The starting design is an antibody Fv modelled against a bacterial HTH cro/C1-type domain-containing protein. It sits across a positively charged stretch of helix and the loop that follows. All structures and outcomes here come from comparing computed models, and none is measured.

Target: MKKRDLFAEMMQGIGEMEAHREGKITLRQYEVEERPAPEVSASEIVALRKKMHMSQQVFARRFRISTGTLRKWEQAKAKPNAQAAVLIRLVEQYPDMAERLAAI

Starting design: VH: QVQLLESGGGLVQPGGSLRLSCAASGFTEGINLESWVRQAPGKGLEWVSGIYTGIGDTYYADSVKGRFTISRDNSKNTLYLQMNSLRAEDTAVYYCAREPDDDDSLGSFAYWGQGTLVTVSS VL: QSVLTQPPSASGTPGQRVTISCSGSSSNIGAGEVSWYQQLPGTAPKLLIYKDDERPSGVPDRFSGSKSGTSASLAISGLQSEDEADYYCSAWDYSLSALVFGGGTKLTVL

Predicted starting complex, target first:
């Protein structure tokens, strides 16, 4: 089961194939599940970074944030915004994603 | 009052097994690498295996993969090293070591036990 | 196997500055952070430097670390007789997925 983000434009192909099984559903009418941004705890951020064997400075650079921001997240003094939380979950689930982020 | 205390060392024949223990006290909860580091008589330090507290991920030196198993009993704050298929070259003092509580540490060991001697000899 | 190379020995007289080198590769020192340990005879190692150049609480400021490329250096200024010990560098090696130590440097204070 692939969790896709709620960027419906990129999910059209999968949903359209399932909807076409009866030939009665138009491309305009998809049921898109409302997905709130994932919540990522301070300990989960530390765990991911340490599993990757990255310093706070290197990890922050990969996510294009300041080291100070990352430290606040890891100390639970601030929470990642929605986009950052999604990126953290992607890197956690797909080990090659950190290298892909460094290439952009 | 931070402390690491190893136990379980001793004399064992080649091919034998031994389990080392390391009781930890005085540490705060966190994600910290706890490791076994050994030192053969008259030789340098060699990292053997590590486990991250809190998440349980494990790592092994190539020299011990498949023979040694690191584990942790979180309720007792005790680190273990199960050593199987022991060889003469495993003879060493085995230290328990742990990172500081600093979340930005990466395999730097601020805390060490006294060591426990393992001798593998016929 | 250790891939970090240290000189087997070093020496100096009281008051001098001595340095101990640690040569690695792009898979360890070049990719990550270096730590340094002091081991007095008959004792467990003691952390002197971590994160390349930071001292833990209680380590005198005459100990300092630096890193350039794939090499690291420990400097001891104002050398004292109690500094006579073995010194080890360490770093994570990303190719081995393991922590590695240098072979150690025996420092003699003359």
């Amino acid at each position: 089961m692939k969790k896709r983000d709620l960027f419906a434009e990129m999910m059209q192909g999968i949903g359209e194939m399932e909807a076409h099984r009866e030939g009665k559903i138009t491309l305009r009418q998809y049921e898109v599940e409302e997905r709130p941004a994932p919540e990522v705890s301070a300990s989960e951020i530390v765990a991911l970074r340490k599993k990757m064997h990255m310093s706070q400075q290197v990890f922050a650079r990969r996510f294009r944030i300041s080291t100070g921001t990352l430290r606040k997240w890891e100390q639970a003094k601030a929470k990642p915004n929605a986009q950052a939380a999604v990126l953290i979950r992607l890197v956690e689930q797909y080990p090659d994603m950190a290298e892909r982020l460094a290439a952009i | 009052q931070v402390q690491l205390l190893e136990s379980g060392g001793g004399l064992v024949q080649p091919g034998g097994s031994l389990r080392l223990s390391c009781a930890a006290s005085g540490f705060t909860e966190g994600i910290n690498l706890e490791s076994w580091v050994r030192q053969a008589p008259g030789k340098g330090l060699e990292w053997v295996s590590g486990i991250y507290t809190g998440i349980g991920d494990t790592y092994y030196a190539d020299s011990v993969k498949g023979r040694f198993t690191i584990s942790r009993d979180n309720s007792k704050n005790t680190l273990y090293l199960q050593m199987n298929s022991l060889r003469a070259e495993d003879t060493a003092v085995y230290y328990c070591a742990r990172e500081p509580d600093d979340d930005d540490s990466l395999g730097s060991f601020a805390y060490w036990g006294q060591g426990t001697l393992v001798t593998v000899s016929s | 196997q250790s891939v970090l190379t240290q000189p087997p020995s070093a020496s100096g007289t009281p008051g001098q500055r001595v340095t101990i080198s640690c040569s690695g590769s792009s898979s360890n020192i070049g990719a990550g952070e270096v730590s340094w340990y002091q081991q007095l005879p008959g004792t467990a190692p003691k952390l002197l430097i971590y994160k390349d150049d930071e001292r833990p609480s209680g380590v005198p400021d005459r100990f300092s670390g630096s890193k350039s490329g794939t090499s690291a250096s420990l400097a001891i200024s104002g050398l004292q007789s109690e500094d006579e010990a073995d010194y080890y560098c360490s770093a994570w090696d990303y190719s081995l997925s393991a922590l590695v130590f240098g072979g150690g440097t025996k420092l003699t204070v003359l």

Binder residues carry H: or L: for the heavy or light chain and are numbered sequentially along each; unprefixed residues are the target's.

On the helix, H:Ile31 lies against Val46, Ala47 and Lys50, while H:Glu99, H:Asp104 and H:Asp57 form salt bridges with Lys50, Arg49 and Lys51, respectively. In the loop, His53 is surrounded by H:Tyr52, H:Tyr59, H:Leu106, L:Trp92 and L:Tyr94.

## Variant 1: H:52

H:p.Tyr52Trp, in CDR-H2, leaves predicted binding essentially unchanged. The indole keeps the tyrosine's packing against Lys50 and His53 and adds hydrogen bonds to His53 and the Lys50 backbone. Meanwhile, the Lys50 salt bridge passes from H:Glu99 to H:Asp103, and H:Ile31 leaves Val46. Gains and losses may cancel, and the start remains the working design.

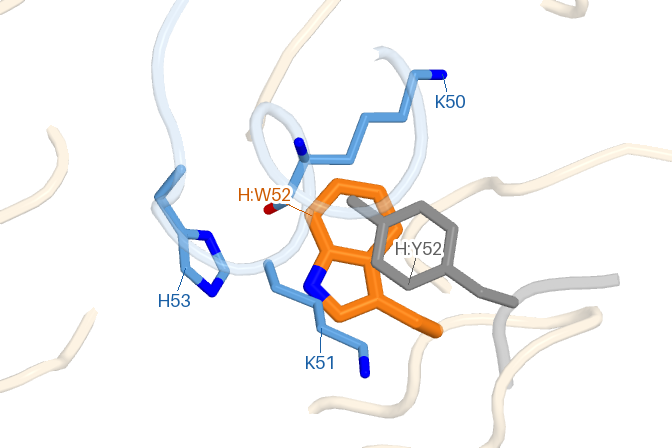
H:p.Tyr52Trp beside Lys50, Lys51 and His53, with the old side chain gray, the new one orange and target residues blue. Here and below, any dashes link polar atoms that lie close in one sampled model; a bond that most other predictions lack is treated as absent in the text.

## Variant 2: H:31 and L:92

Combining H:p.Ile31Trp in CDR-H1 with L:p.Trp92Asn in CDR-L3 ranks worse. No reliable pose emerges, so the new contacts are unknown. Tryptophan may crowd the helix where isoleucine fitted, or asparagine may leave His53 poorly covered.

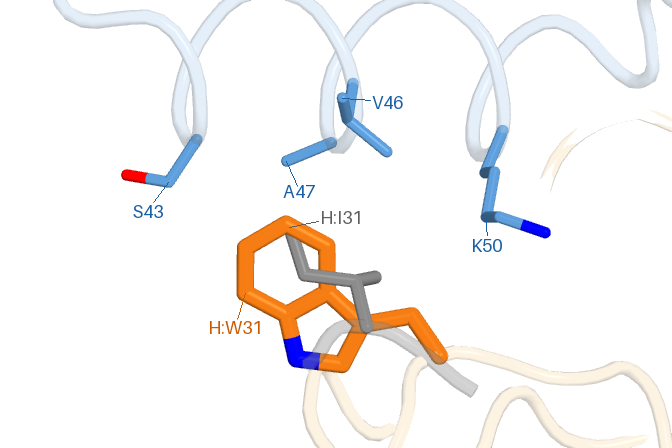
H:p.Ile31Trp with Ser43, Val46, Ala47 and Lys50.

## Variant 3: H:32 and H:52

H:p.Asn32Arg in CDR-H1 and H:p.Tyr52Asn are together predicted to be harmless, but bring no gain and are not kept. Arginine puts a positive charge near Lys50, which H:Asn32 only grazed, and H:Asn52 gives up most of the ring's contact with Lys50 and His53. A new hydrogen bond from the H:Asp103 backbone to Lys50 may compensate. An aromatic ring at H:52 appears dispensable.

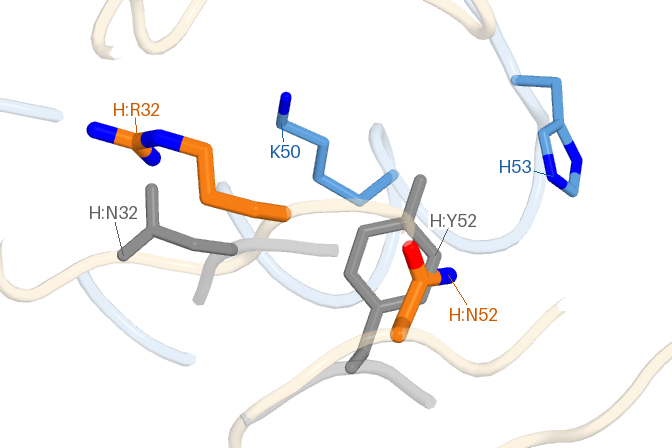
H:p.Tyr52Asn and H:p.Asn32Arg with Lys50 and His53.

## Variant 4: H:105 and L:92

Predicted binding is reduced by H:p.Ser105Glu, in CDR-H3, paired with L:p.Trp92Asn. The serine's backbone bonded to Lys50 and the tryptophan rested on His53; the variant cannot be placed with any certainty. Both variants lacking L:Trp92 rank worse, which suggests that its ring matters, though neither isolates it.

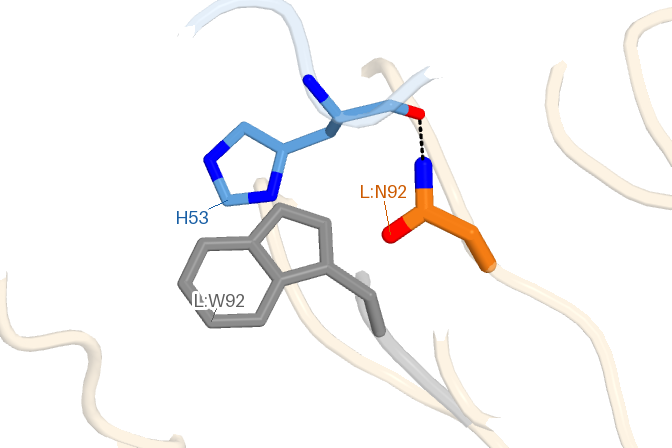
L:p.Trp92Asn next to His53.

## Variant 5: H:52 and H:106

With H:p.Tyr52Glu and the CDR-H3 substitution H:p.Leu106Ser, the design ranks far worse. The model finds no dependable pose. Both original side chains touched His53, and the leucine also covered Met54 and Ser55, so making both polar may strip too much packing from the loop.

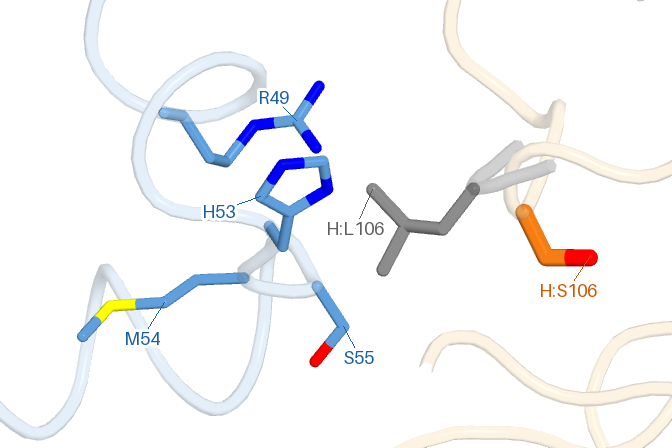
H:p.Leu106Ser, laid onto the earlier design's pose, with Arg49, His53, Met54 and Ser55.

## Variant 6: H:103

H:p.Asp103Glu, in CDR-H3, ranks level with the working design, which stays. The longer acid loses contact with Val46, but its backbone now bonds to Lys50 as well as Arg49. Main-chain bonds need no particular side chain, which may explain the tolerance.

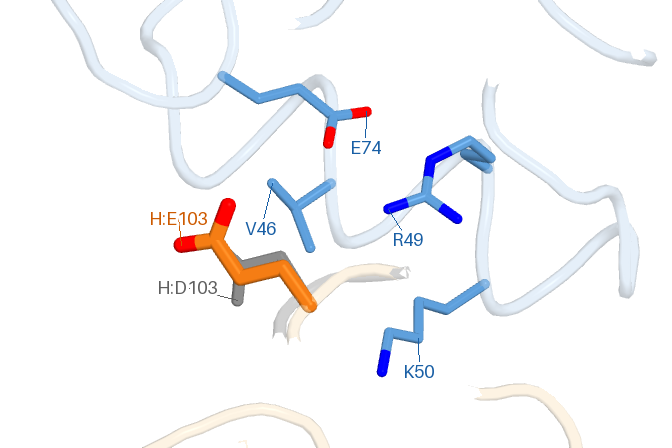
H:p.Asp103Glu with Val46, Arg49, Lys50 and Glu74.

## Variant 7: H:52 and L:33

H:p.Tyr52Leu with L:p.Glu33Asn, in CDR-L1, improves predicted binding. Leucine packs against Lys51 instead of Lys50 and His53, and asparagine hydrogen-bonds to Ser55, which the glutamate only brushed. H:Tyr59 gains a bond to His53 and L:Tyr94 reaches Met54, while the H:Glu99 salt bridge and some helix packing disappear. A closer fit to the loop may account for the gain, but the credit cannot be divided. Both substitutions enter the working design.

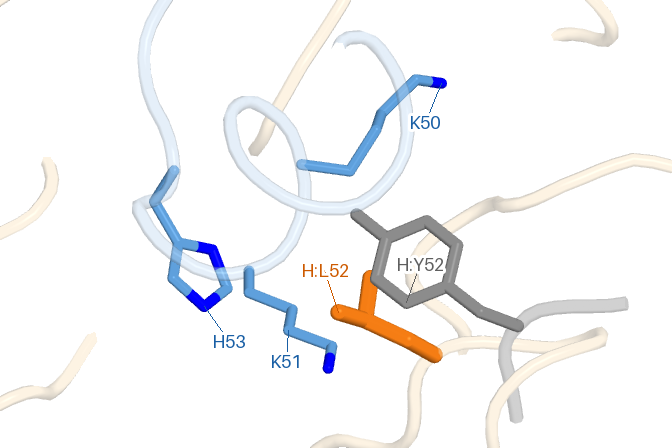
H:p.Tyr52Leu with Lys50, Lys51 and His53.

## Variant 8: L:30 and L:33

Predicted binding is about the same after L:p.Gly30Ser and L:p.Asn33Asp, both in CDR-L1. Neither glycine nor serine at L:30 holds a steady target contact. Aspartate preserves the bond to Ser55, whose hydroxyl can partner either an amide or a carboxylate. Neither substitution is retained.

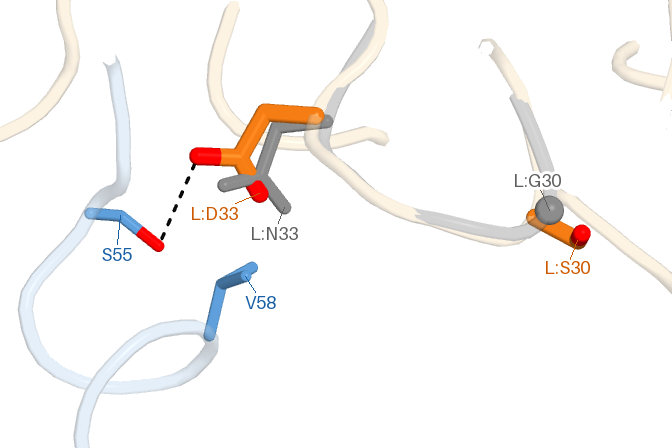
L:p.Asn33Asp and L:p.Gly30Ser with Ser55 and Val58.

## Variant 9: H:59

H:p.Tyr59Arg, in CDR-H2, is predicted to be harmless, with no advantage to carry forward. Arginine keeps the hydrogen bond to the Lys51 backbone but loses both the bond and the packing with His53. The contacts do not explain why this costs so little.

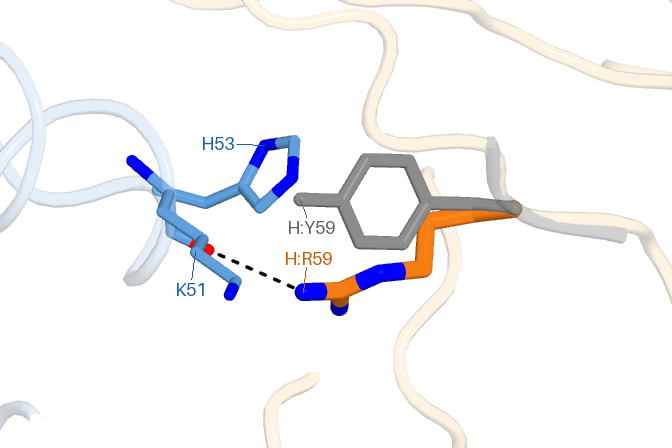
H:p.Tyr59Arg with Lys51 and His53.

## Variant 10: H:52 and L:33

The pair H:p.Leu52Val and L:p.Asn33Leu ranks far worse. There is no trustworthy pose to inspect. The shorter, β-branched valine may fit poorly where leucine met Lys51, and leucine at L:33 offers Ser55 no side-chain hydrogen bond. Either could contribute.

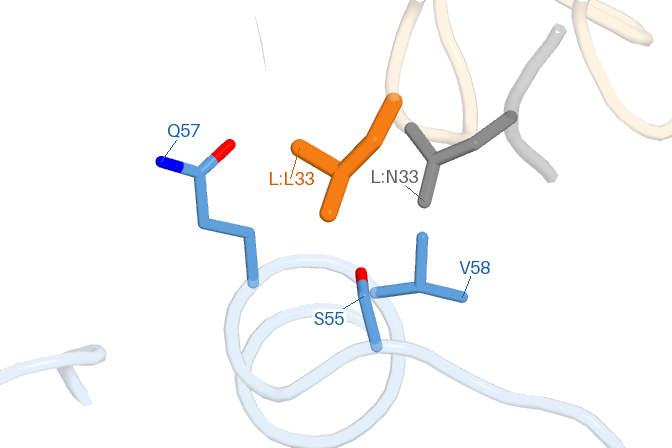
L:p.Asn33Leu with Ser55, Gln57 and Val58.

## Variant 11: H:31 and H:99

H:p.Ile31Phe plus H:p.Glu99Tyr, in CDR-H3, sharply reduces predicted binding. The isoleucine lay against Ala47 and Lys50, and the glutamate only skimmed Lys50; their replacements yield no settled pose. Two rings may overcrowd this spot, and a charge complementary to the lysine is lost. Both aromatics tried at H:31 rank worse, each alongside another substitution.

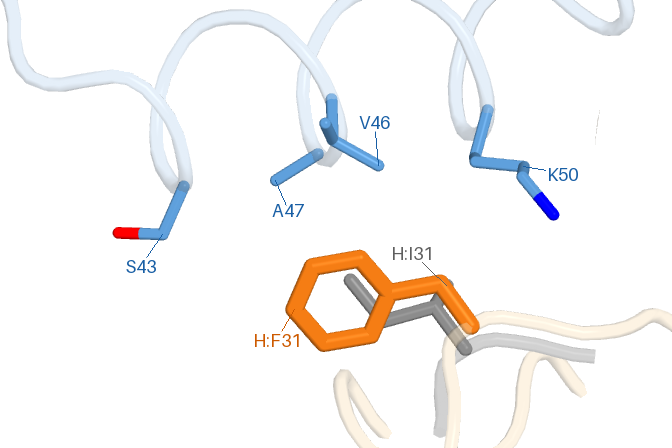
H:p.Ile31Phe with Ser43, Val46, Ala47 and Lys50.

## Variant 12: H:106

On its own, H:p.Leu106Thr ranks better. Threonine touches Lys50, His53 and Met54 just as leucine did, while H:Glu99 recovers its salt bridge with Lys50 and L:Tyr94 bonds to the Met52 backbone. The smaller side chain may let its neighbours settle closer, with a methyl group that serine lacks preserving the packing. It joins the working design.

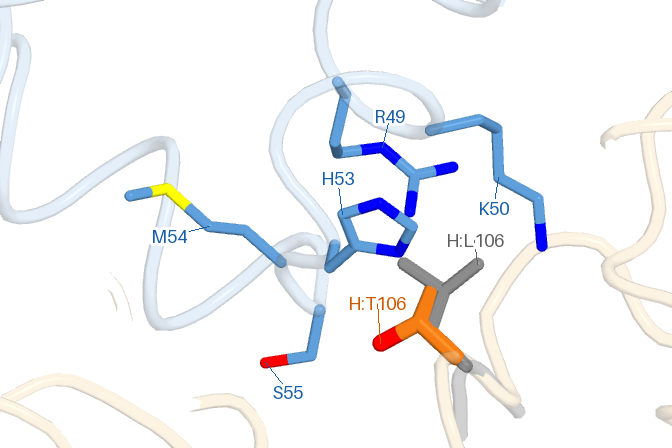
H:p.Leu106Thr with Arg49, Lys50, His53, Met54 and Ser55.

## Variant 13: H:105 and L:33

H:p.Ser105Asp and L:p.Asn33Thr are jointly predicted to be helpful. Where serine had only slight contact with Lys50, aspartate bonds through its backbone to Arg49 and Lys50, and its charge plausibly suits both. Threonine gives up the Ser55 bond and merely grazes Ser55 and Val58.

Helix packing grows, with H:Ile31 on Val46, H:Leu52 on Lys50 and H:Ile55 on Ala47. That may outweigh the loss of H:Ile31's bond to Lys50 and of H:Asp104's salt bridge to Arg49 and one of its bonds to Gln56. Both substitutions are carried forward.

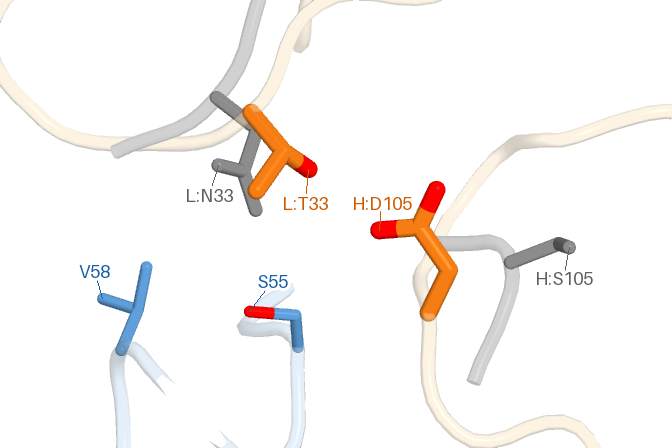
H:p.Ser105Asp and L:p.Asn33Thr, with Ser55 and Val58 drawn.

## Variant 14: H:57

H:p.Asp57Thr, in CDR-H2, is predicted to be harmful. Aspartate lay against Lys51, whereas threonine hardly reaches it. H:Asp105 also loses its bond to Arg49 and L:Tyr94 its packing on His53, despite new contacts from H:Leu33 and H:Tyr59. The aspartate's shape or charge probably helps seat the binder, and it stays.

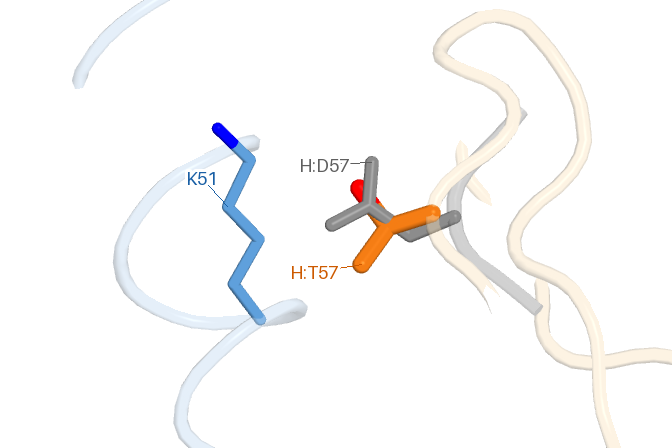
H:p.Asp57Thr beside Lys51.

## Variant 15: H:57 and H:105

H:p.Asp57Asn combined with the reversion H:p.Asp105Ser ranks worse. Asparagine still rests on Lys51, but serine keeps only the backbone bond to Lys50. The helix packing gained in variant 13 disappears, although H:Asp104 regains its Arg49 salt bridge. This hints that H:Asp105 supports that packing, but with two acids removed from a basic surface, neither can be singled out.

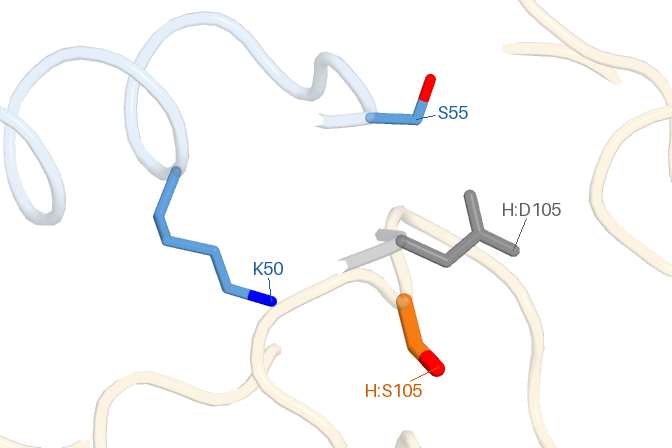
H:p.Asp105Ser with Lys50 and Ser55.

## What the target favors

The best design overall is variant 13, which ranks far better than the start and has a well-defined predicted interface. Relative to the start, it carries H:p.Tyr52Leu, H:p.Ser105Asp, H:p.Leu106Thr and L:p.Glu33Thr.

Final design: VH: QVQLLESGGGLVQPGGSLRLSCAASGFTEGINLESWVRQAPGKGLEWVSGILTGIGDTYYADSVKGRFTISRDNSKNTLYLQMNSLRAEDTAVYYCAREPDDDDDTGSFAYWGQGTLVTVSS VL: QSVLTQPPSASGTPGQRVTISCSGSSSNIGAGTVSWYQQLPGTAPKLLIYKDDERPSGVPDRFSGSKSGTSASLAISGLQSEDEADYYCSAWDYSLSALVFGGGTKLTVL

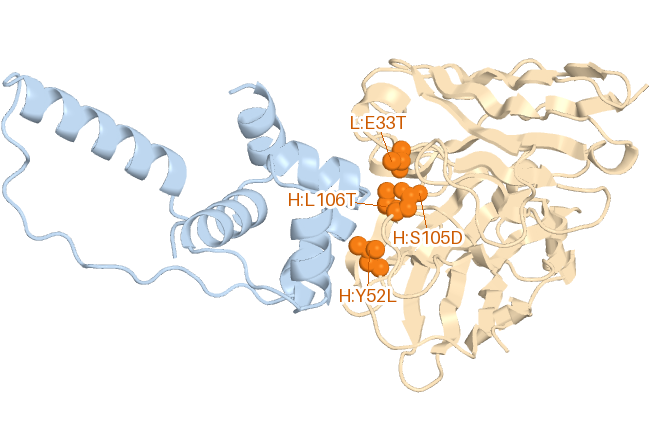
The whole final complex, with the target pale blue, the binder pale orange and side chains that differ from the start as orange spheres.

Along the helix, the predictions favor aliphatic packing from H:Ile31, H:Leu52 and H:Ile55, surrounded by acids. H:Asp57 rests on Lys51, H:Glu99 and H:Asp103 pair with Lys50, and the backbone from H:103 to H:105 bonds to Arg49, Lys50 and Gln56. At the loop, they favor a compact threonine at H:106 and keeping L:Trp92 and L:Tyr94 against His53. H:59 accepts tyrosine or arginine, and L:33 accommodates several small polar residues.

The clearest substitution to avoid is threonine at H:57. Aromatics at H:31 or H:99, asparagine at H:57 or L:92, glutamate or valine at H:52, glutamate at H:105, serine at H:106 and leucine at L:33 also warrant caution, though each is predicted to be harmful only as part of a pair.